A nanobody against a Flavobacteriaceae thiol-disulfide isomerase/thioredoxin

Target sequence: MMRYSFLIGIVFLMISCKKRVETQFSELALKETLVSIKGDTLQFNQVLKKYQGKKTLIDVWATWCGDCIKGMPKIVDLQKKYPNVNYLFISIDESLEDLQKGVKKYEVKGEHYLLPSKWEGDFSKFLDLSWIPRYLAIDEQGKILVFNEVDANAKEIQNALK

Starting nanobody, numbered sequentially along the chain: QVKLEESGGGLVQAGGSLRLSCAASGRTSDISAMGWFRQTPGKERELVAAIYGSGGYTHYADSVKGRFTISRDNAKSTVYLQMNSLKPEDTAVYYCAAREFGRPGDYWGPGTQVTVSS

Co-folded model of the target and the binder:
Amino acid sequence: MMRYSFLIGIVFLMISCKKRVETQFSELALKETLVSIKGDTLQFNQVLKKYQGKKTLIDVWATWCGDCIKGMPKIVDLQKKYPNVNYLFISIDESLEDLQKGVKKYEVKGEHYLLPSKWEGDFSKFLDLSWIPRYLAIDEQGKILVFNEVDANAKEIQNALK
Amino acid sequence: QVKLEESGGGLVQAGGSLRLSCAASGRTSDISAMGWFRQTPGKERELVAAIYGSGGYTHYADSVKGRFTISRDNAKSTVYLQMNSLKPEDTAVYYCAAREFGRPGDYWGPGTQVTVSS
Repeated sequence: MMRYSFLIGIVFLMISCKKRVETQFSELALKETLVSIKGDTLQFNQVLKKYQGKKTLIDVWATWCGDCIKGMPKIVDLQKKYPNVNYLFISIDESLEDLQKGVKKYEVKGEHYLLPSKWEGDFSKFLDLSWIPRYLAIDEQGKILVFNEVDANAKEIQNALK
Repeated sequence: QVKLEESGGGLVQAGGSLRLSCAASGRTSDISAMGWFRQTPGKERELVAAIYGSGGYTHYADSVKGRFTISRDNAKSTVYLQMNSLKPEDTAVYYCAAREFGRPGDYWGPGTQVTVSS
């Protein structure tokens, strides 16, 4: 029992340090429903196609998320440093009205969409979404360069957006 | 720096209840969110419940909705997980987690074992 428990402890630590990394969105994630800031319904793949040819930073957030809001100055700094990158904000707010009010209130510049499925749809399941803010970076062809980051100033984000 | 310490784990029969506590110490005023994760051997750590801000928003895994309740006592810098109607599949090591404004990564407690016997 004691030696088995010690071995389990070692394996547990190694397992807990391993994180899933994806380089391509699944078909189910690509078919996820989004709602534009103006109220138009479209699929995530249609949004990605709109921004094809430029690198994109994806920020999964909500207007009720204090850490998300406190991180916005870092996004503004990225927008100044990398103006040719698309900044795609995907919100898990309860309603489009909440998102619209928050975007105006916090003056968040970029491309804004509501994710009506919030935590439970195919997009969030693909991300294994547990905390927000959640950042992803994708290249000009839609390949995922950074799958899971929580700090917009992370080295991996900076390197991906250069 | 934040330090987290879990308590309240143990052995309980199916259908029973436990309350986990997580005491935070250190720079607790900068904590933006706290939560509970759990892990069984050979599986990835999964979110159980999270609480953002001073208690304004909570989120639960589908497997525990309606049975578990997360709450926060800001005066004690403590988060709780009330686990009701426990099932054998709830058996896991439960970890408290906290996220601090402006810092990369998360803080984790050492974990507490919950075992639900059938």

All structures and outcomes here were computed, and none was checked by experiment.

Mutant 1. Changing proline 104 to lysine in CDR3 ranked higher than the starting design. Proline had only grazed target Asp151, whereas lysine lay against target Glu149 and formed a salt bridge with it, a plausible source of the gain. Elsewhere, binder Ser32 and Asp106 gained hydrogen bonds to target Asp67 and Trp131, respectively, while the salt bridge from binder Lys65 to target Glu120 was among the contacts lost. This mutant became the running best.

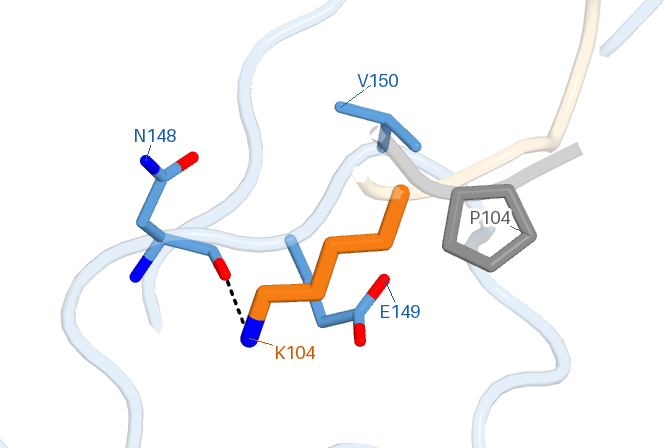
Proline 104 to lysine near target Asn148, Glu149 and Val150, with the old binder laid onto the new pose, the old side chain gray, the new one orange and target residues blue. Here and below, any dashes link polar atoms that lie close in one sampled model; the discussion ignores those that don't recur across predictions.

Mutant 2. Serine 32 to phenylalanine, in CDR1, had a strongly negative predicted effect. Serine had donated a hydrogen bond to target Asp67, and with phenylalanine the complex could not be placed reliably. A bulky ring with no hydroxyl probably suited this polar spot poorly. Ser32 stayed.

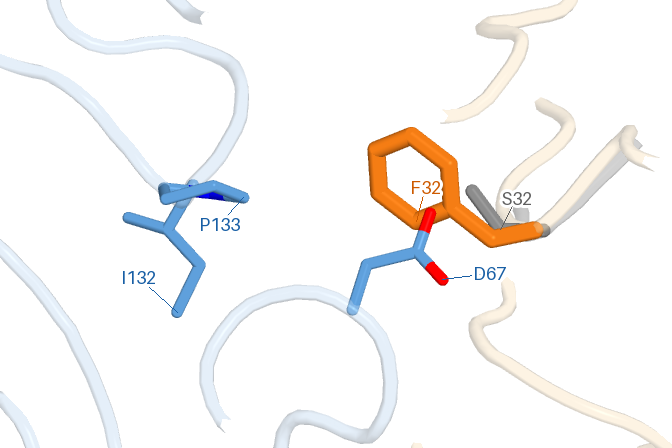
Serine 32 to phenylalanine, with target Asp67, Ile132 and Pro133.

Mutant 3. With glycine 55 changed to serine in CDR2, the design ranked higher. Glycine had made no consistent contact, and serine only brushed target Trp64. Nearby, binder Tyr52 regained its contact with target Ile132 and its hydrogen bond to that residue's backbone, although binder His59 lost a hydrogen bond to target Trp119. Serine is less flexible than glycine and may have steadied the loop. The mutation was carried forward.

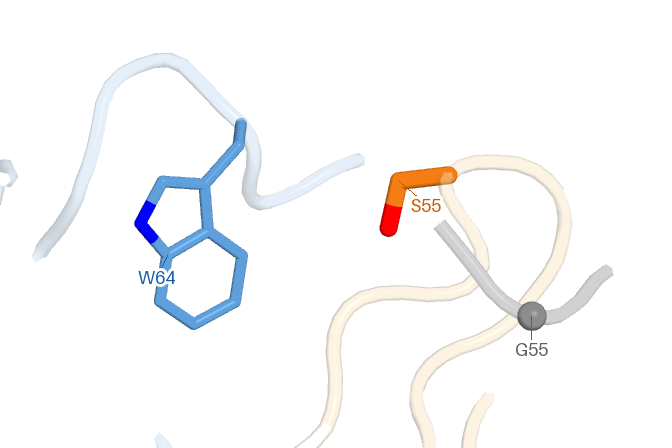
Glycine 55 to serine beside target Trp64, with the old binder laid onto the new pose.

Mutant 4. Lysine 104 to tyrosine left the ranking about where it was. The contact and salt bridge with target Glu149 disappeared, and the ring rested against target Lys19 instead. The new contact may have offset the loss, which suggested that a positive charge was not the only workable choice here. The running best kept Lys104.

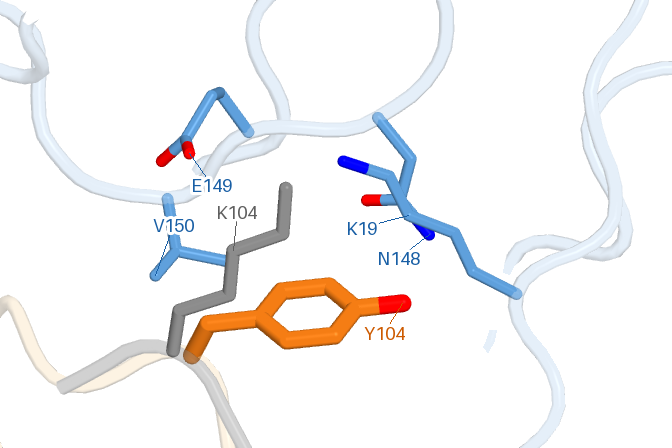
Lysine 104 to tyrosine, with target Lys19, Asn148, Glu149 and Val150.

Mutant 5. The predicted effect of histidine 59 to phenylalanine, at the end of CDR2, was negative. Both rings lay against target Trp119, but the mutant lost the hydrogen bonds from binder Tyr52 to the target Ile132 backbone and from binder Tyr57 to Trp119. The larger, nonpolar ring may have nudged those tyrosines out of position. His59 was retained.

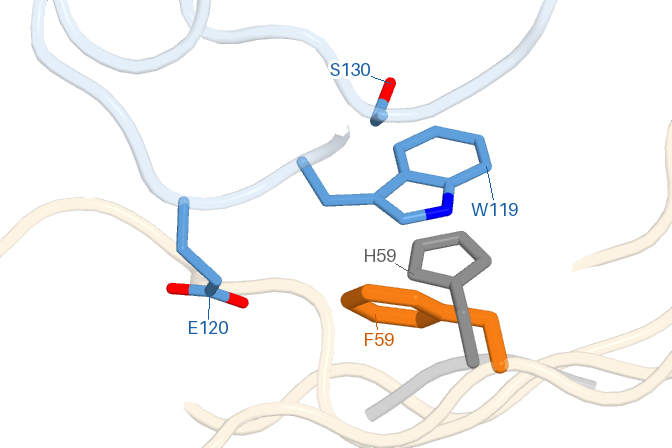
Histidine 59 to phenylalanine, with target Trp119, Glu120 and Ser130.

Mutant 6. Arginine 99 to leucine, in CDR3, ranked far lower than the running best. Arginine had rested against target Trp131, while the leucine mutant gave no dependable arrangement of the two proteins. Arginine's flat, charged tip can interact favorably with a tryptophan ring, and a shorter hydrocarbon side chain presumably could not replace it. The mutation was dropped.

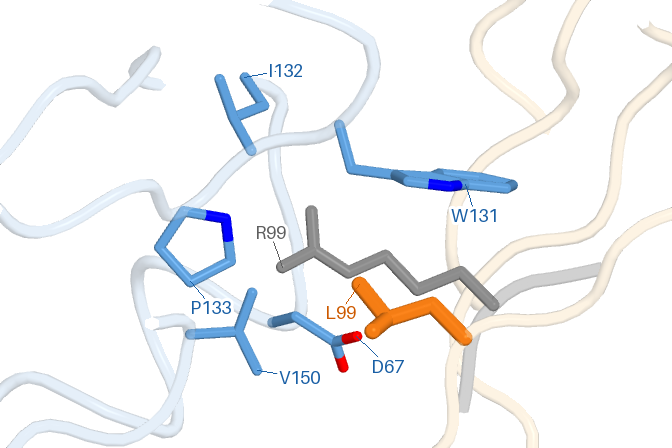
Arginine 99 to leucine, with target Asp67, Trp131, Ile132, Pro133 and Val150.

Mutant 7. Replacing serine 55 with alanine lowered the ranking. The light touch on target Trp64 was gone, as was the hydrogen bond between binder Tyr57 and target Trp119. Alanine also restricts the backbone more than glycine does, so serine's advantage probably involved its hydroxyl as well as any stiffening. Ser55 remained.

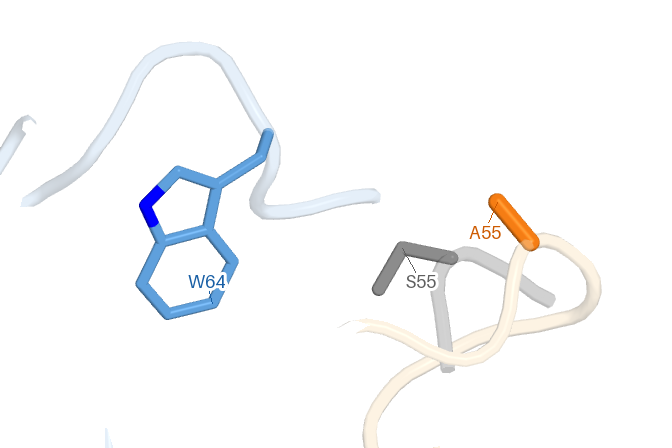
Serine 55 to alanine beside target Trp64.

Mutant 8. Aspartate 106 to phenylalanine, in CDR3, had an essentially neutral predicted effect. Aspartate had both touched target Trp131 and hydrogen-bonded to it, and phenylalanine kept only the packing. Binder Lys104 meanwhile traded its packing against target Glu149 for contact with Val150 and a hydrogen bond to the Asn148 backbone. These gains and losses seemed to cancel, and the running best was unchanged.

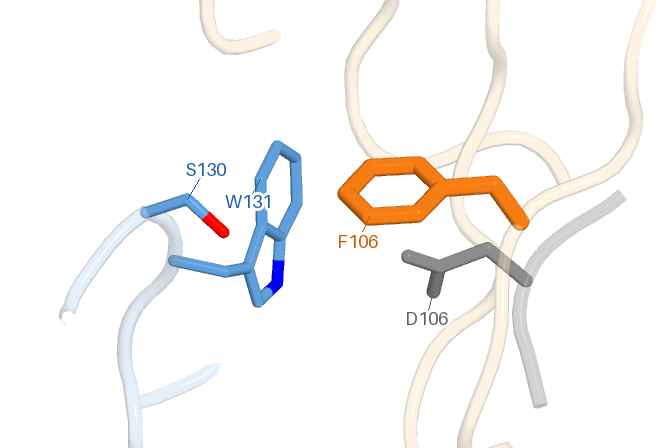
Aspartate 106 to phenylalanine, with target Ser130 and Trp131.

Mutant 9. Phenylalanine 101 to tryptophan, also in CDR3, ranked lower. Phenylalanine had lain along a target helix, across Asp67, Lys70, Gly71 and Lys74. Tryptophan added a hydrogen bond to the Asp67 backbone but no longer reached Gly71, and binder Lys65 recovered its salt bridge with target Glu120. Glycine leaves a shallow hollow on a helix, and the smaller ring may have fitted it closely enough to outweigh those polar gains. Phe101 was kept.

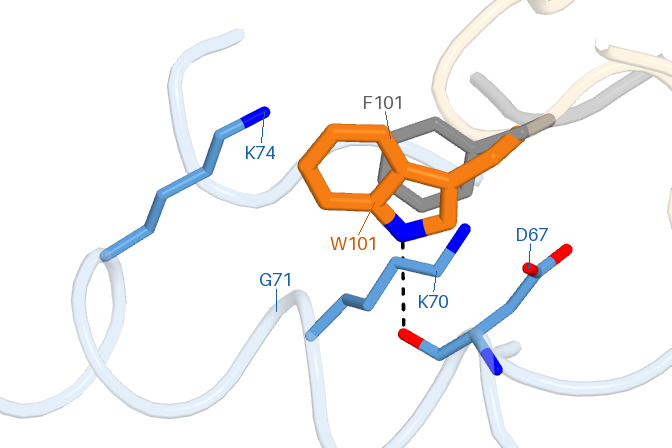
Phenylalanine 101 to tryptophan, with target Asp67, Lys70, Gly71 and Lys74.

Mutant 10. For arginine 99 to methionine, the predicted effect was strongly negative. Methionine preserved the contact with target Trp131 and also touched target Asp67, as did binder Ser32, so lost packing did not explain the drop. Methionine is long and flexible like arginine but uncharged, which pointed to a need for arginine's charge or hydrogen-bonding groups. Arg99 stayed in place.

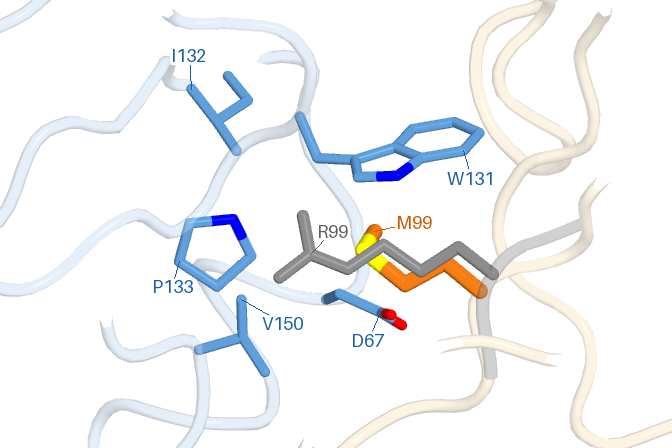
Arginine 99 to methionine, with target Asp67, Trp131, Ile132, Pro133 and Val150.

Mutant 11. The design with serine 55 changed to aspartate ranked lower. Both side chains only skimmed target Trp64, and the contacts offered no explanation. One possibility was that this spot preferred a neutral hydroxyl, which can donate a hydrogen bond, to a carboxylate, which cannot. The mutation was not kept.

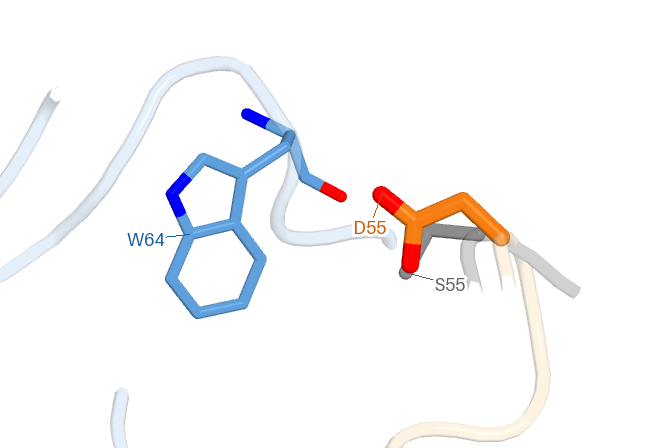
Serine 55 to aspartate beside target Trp64.

Mutant 12. Arginine 99 to glycine sent the design far down the ranking. With the side chain that had met target Trp131 removed altogether, the modelled docking became uncertain. Added loop flexibility may have contributed, but the loss of arginine itself was the factor shared with the leucine and methionine mutants. The running best stood.

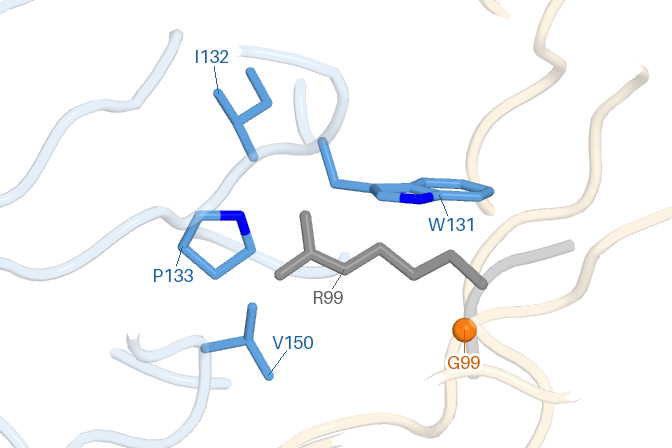
Arginine 99 to glycine, with target Trp131, Ile132, Pro133 and Val150.

Mutant 13. Tyrosine 57 to serine, in CDR2, had a negative predicted effect. Tyrosine had spanned target Trp64 and Trp119 and hydrogen-bonded to the latter, whereas serine made only marginal contact with Trp64. Binder Lys104 also exchanged its packing against target Glu149 for a hydrogen bond to the Asn148 backbone. A hydroxyl alone was apparently too little without the ring that gave it reach and covered the tryptophans. Tyr57 was retained.

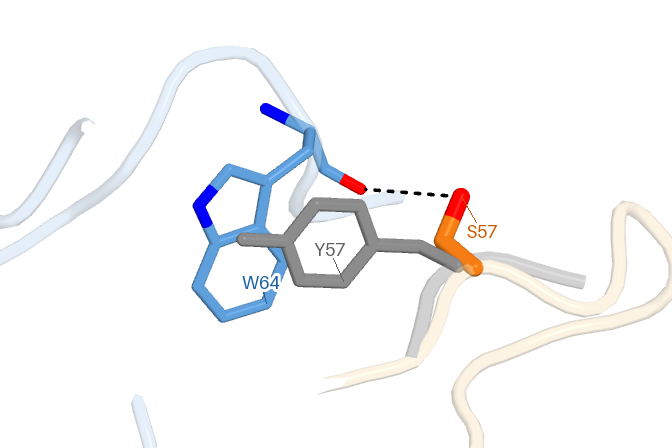
Tyrosine 57 to serine near target Trp64, with the old binder laid onto the new pose.

Mutant 14. Changing histidine 59 to isoleucine ranked far lower. Isoleucine kept the contact with target Trp119 and added one with Trp64, yet binder Tyr57 lost its hydrogen bond to Trp119, just as it had with phenylalanine at position 59. Both nonpolar replacements thus suggested that histidine's compact, polar ring helped arrange this patch, although the contacts did not explain why isoleucine cost so much more. His59 stayed.

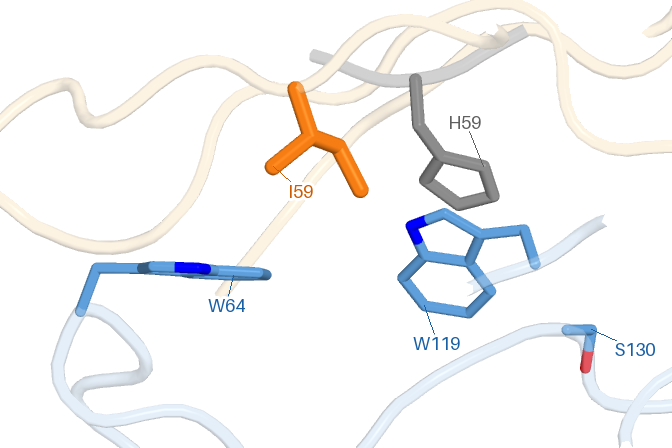
Histidine 59 to isoleucine, with target Trp64, Trp119 and Ser130.

Mutant 15. The predicted effect of isoleucine 31 to threonine, in CDR1, was positive. Isoleucine had made no lasting contact. Threonine settled against target Gly66 and hydrogen-bonded to Asp67, and the backbones of Thr31 and Asp67 bonded to each other as well. Binder Asp106 lost its packing against target Trp131 but kept its hydrogen bond. Threonine is branched like isoleucine but smaller and polar, which probably let the loop approach the acidic end of the target helix. This mutant became the running best.

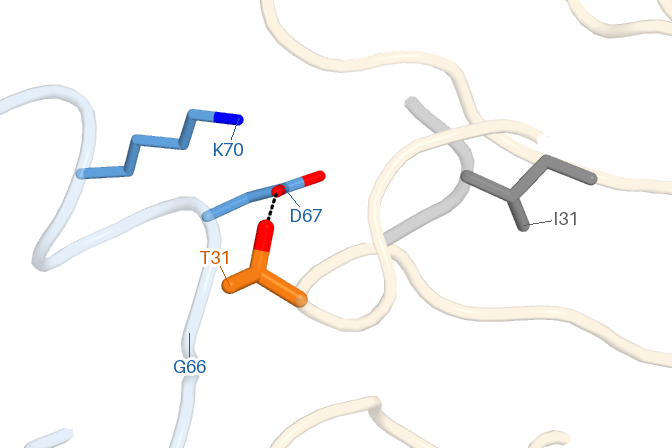
Isoleucine 31 to threonine, with target Gly66, Asp67 and Lys70 and the old binder laid onto the new pose.

Mutant 16. Aspartate 106 to phenylalanine, now alongside Thr31, ranked lower. The hydrogen bond to target Trp131 gave way to ring packing, binder Ala50 and Tyr52 also met Trp131, and binder Leu47 met target Ser130. However, binder Thr31 lost its contact with target Gly66 and a hydrogen bond to Asp67. A mutation that had been neutral earlier may have become costly because there were now Thr31 contacts to disturb. Asp106 was kept.

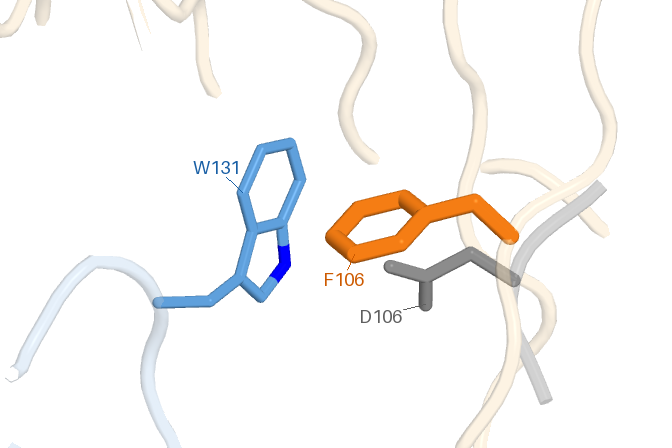
Aspartate 106 to phenylalanine beside target Trp131.

Mutant 17. Serine 32 to tyrosine had a large negative predicted effect. The hydrogen bond to target Asp67 dwindled to a glancing contact. Binder Thr31 lost Gly66 and a hydrogen bond to Asp67, and binder Phe101 lost target Lys74. New contacts from binder Leu47 to target Ser130 and from binder Arg99 to the target Ile132 backbone did not compensate. Since phenylalanine had also fared badly, ring bulk was the likely problem, with or without a hydroxyl. Ser32 remained.

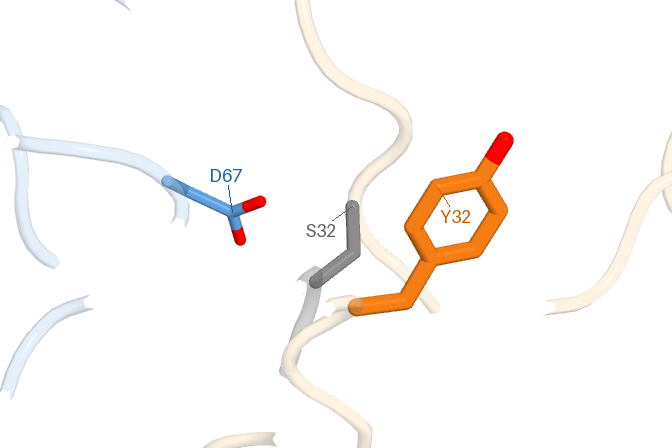
Serine 32 to tyrosine beside target Asp67.

Mutant 18. With arginine 99 changed to proline, the design ranked far lower. Proline still touched target Trp131, but contacts along the helix shifted. Binder Thr31 gave up Gly66 and a hydrogen bond to Asp67 while gaining one to Lys70, the backbone of binder Ala33 bonded to Asp67, and binder Phe101 lost Lys70. Proline may have reshaped CDR3, and like every other replacement here it lacked arginine's charged tip. It was not carried forward.

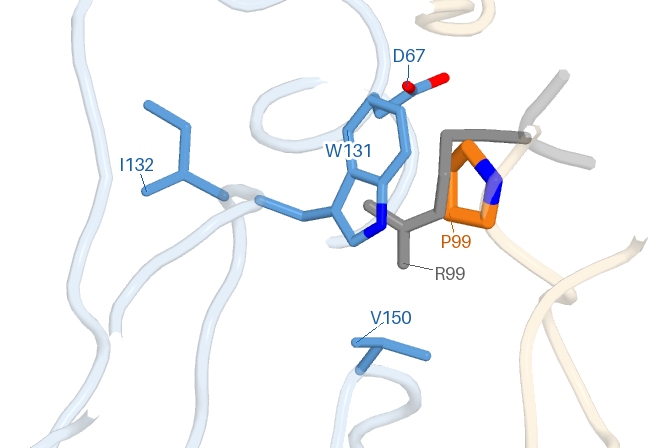
Arginine 99 to proline, with target Asp67, Trp131, Ile132 and Val150.

The best design overall was mutant 15, which combined proline 104 to lysine, glycine 55 to serine and isoleucine 31 to threonine. It ranked far higher than the start, and its interface was predicted with confidence. In this model, binder Ser55 lay against target Trp64 and hydrogen-bonded to its backbone, consistent with the preference for a hydroxyl there.

Final sequence: QVKLEESGGGLVQAGGSLRLSCAASGRTSDTSAMGWFRQTPGKERELVAAIYGSSGYTHYADSVKGRFTISRDNAKSTVYLQMNSLKPEDTAVYYCAAREFGRKGDYWGPGTQVTVSS

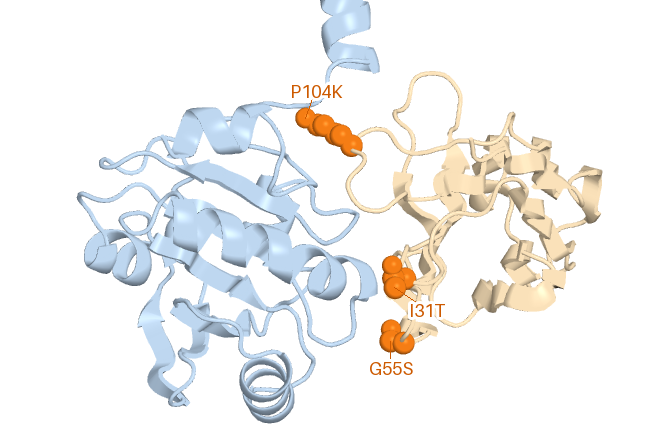
The whole final complex, with the target pale blue, the binder pale orange and the side chains that differ from the start as orange spheres.

Against this target, the predictions favored small hydroxyl side chains at binder positions 31 and 32 to meet target Asp67, and phenylalanine at 101 to lie along the same helix. Around target Trp64 and Trp119, they favored serine at 55, tyrosine at 57 and histidine at 59, with the unvaried Tyr52 bonding to the target Ile132 backbone. At target Trp131, they strongly favored arginine at 99 and, once Thr31 was present, preferred aspartate to phenylalanine at 106. Lysine at 104 suited target Glu149, though tyrosine did about as well.

The changes most disfavored were aromatic rings at binder position 32, any tested replacement of Arg99, and isoleucine at 59. Phenylalanine at 59, alanine or aspartate at 55, serine at 57 and tryptophan at 101 were also predicted to be worth avoiding. Despite the target's tryptophans, no added hydrophobic bulk raised the ranking, and every predicted gain came from placing a polar side chain where there had been little or no contact.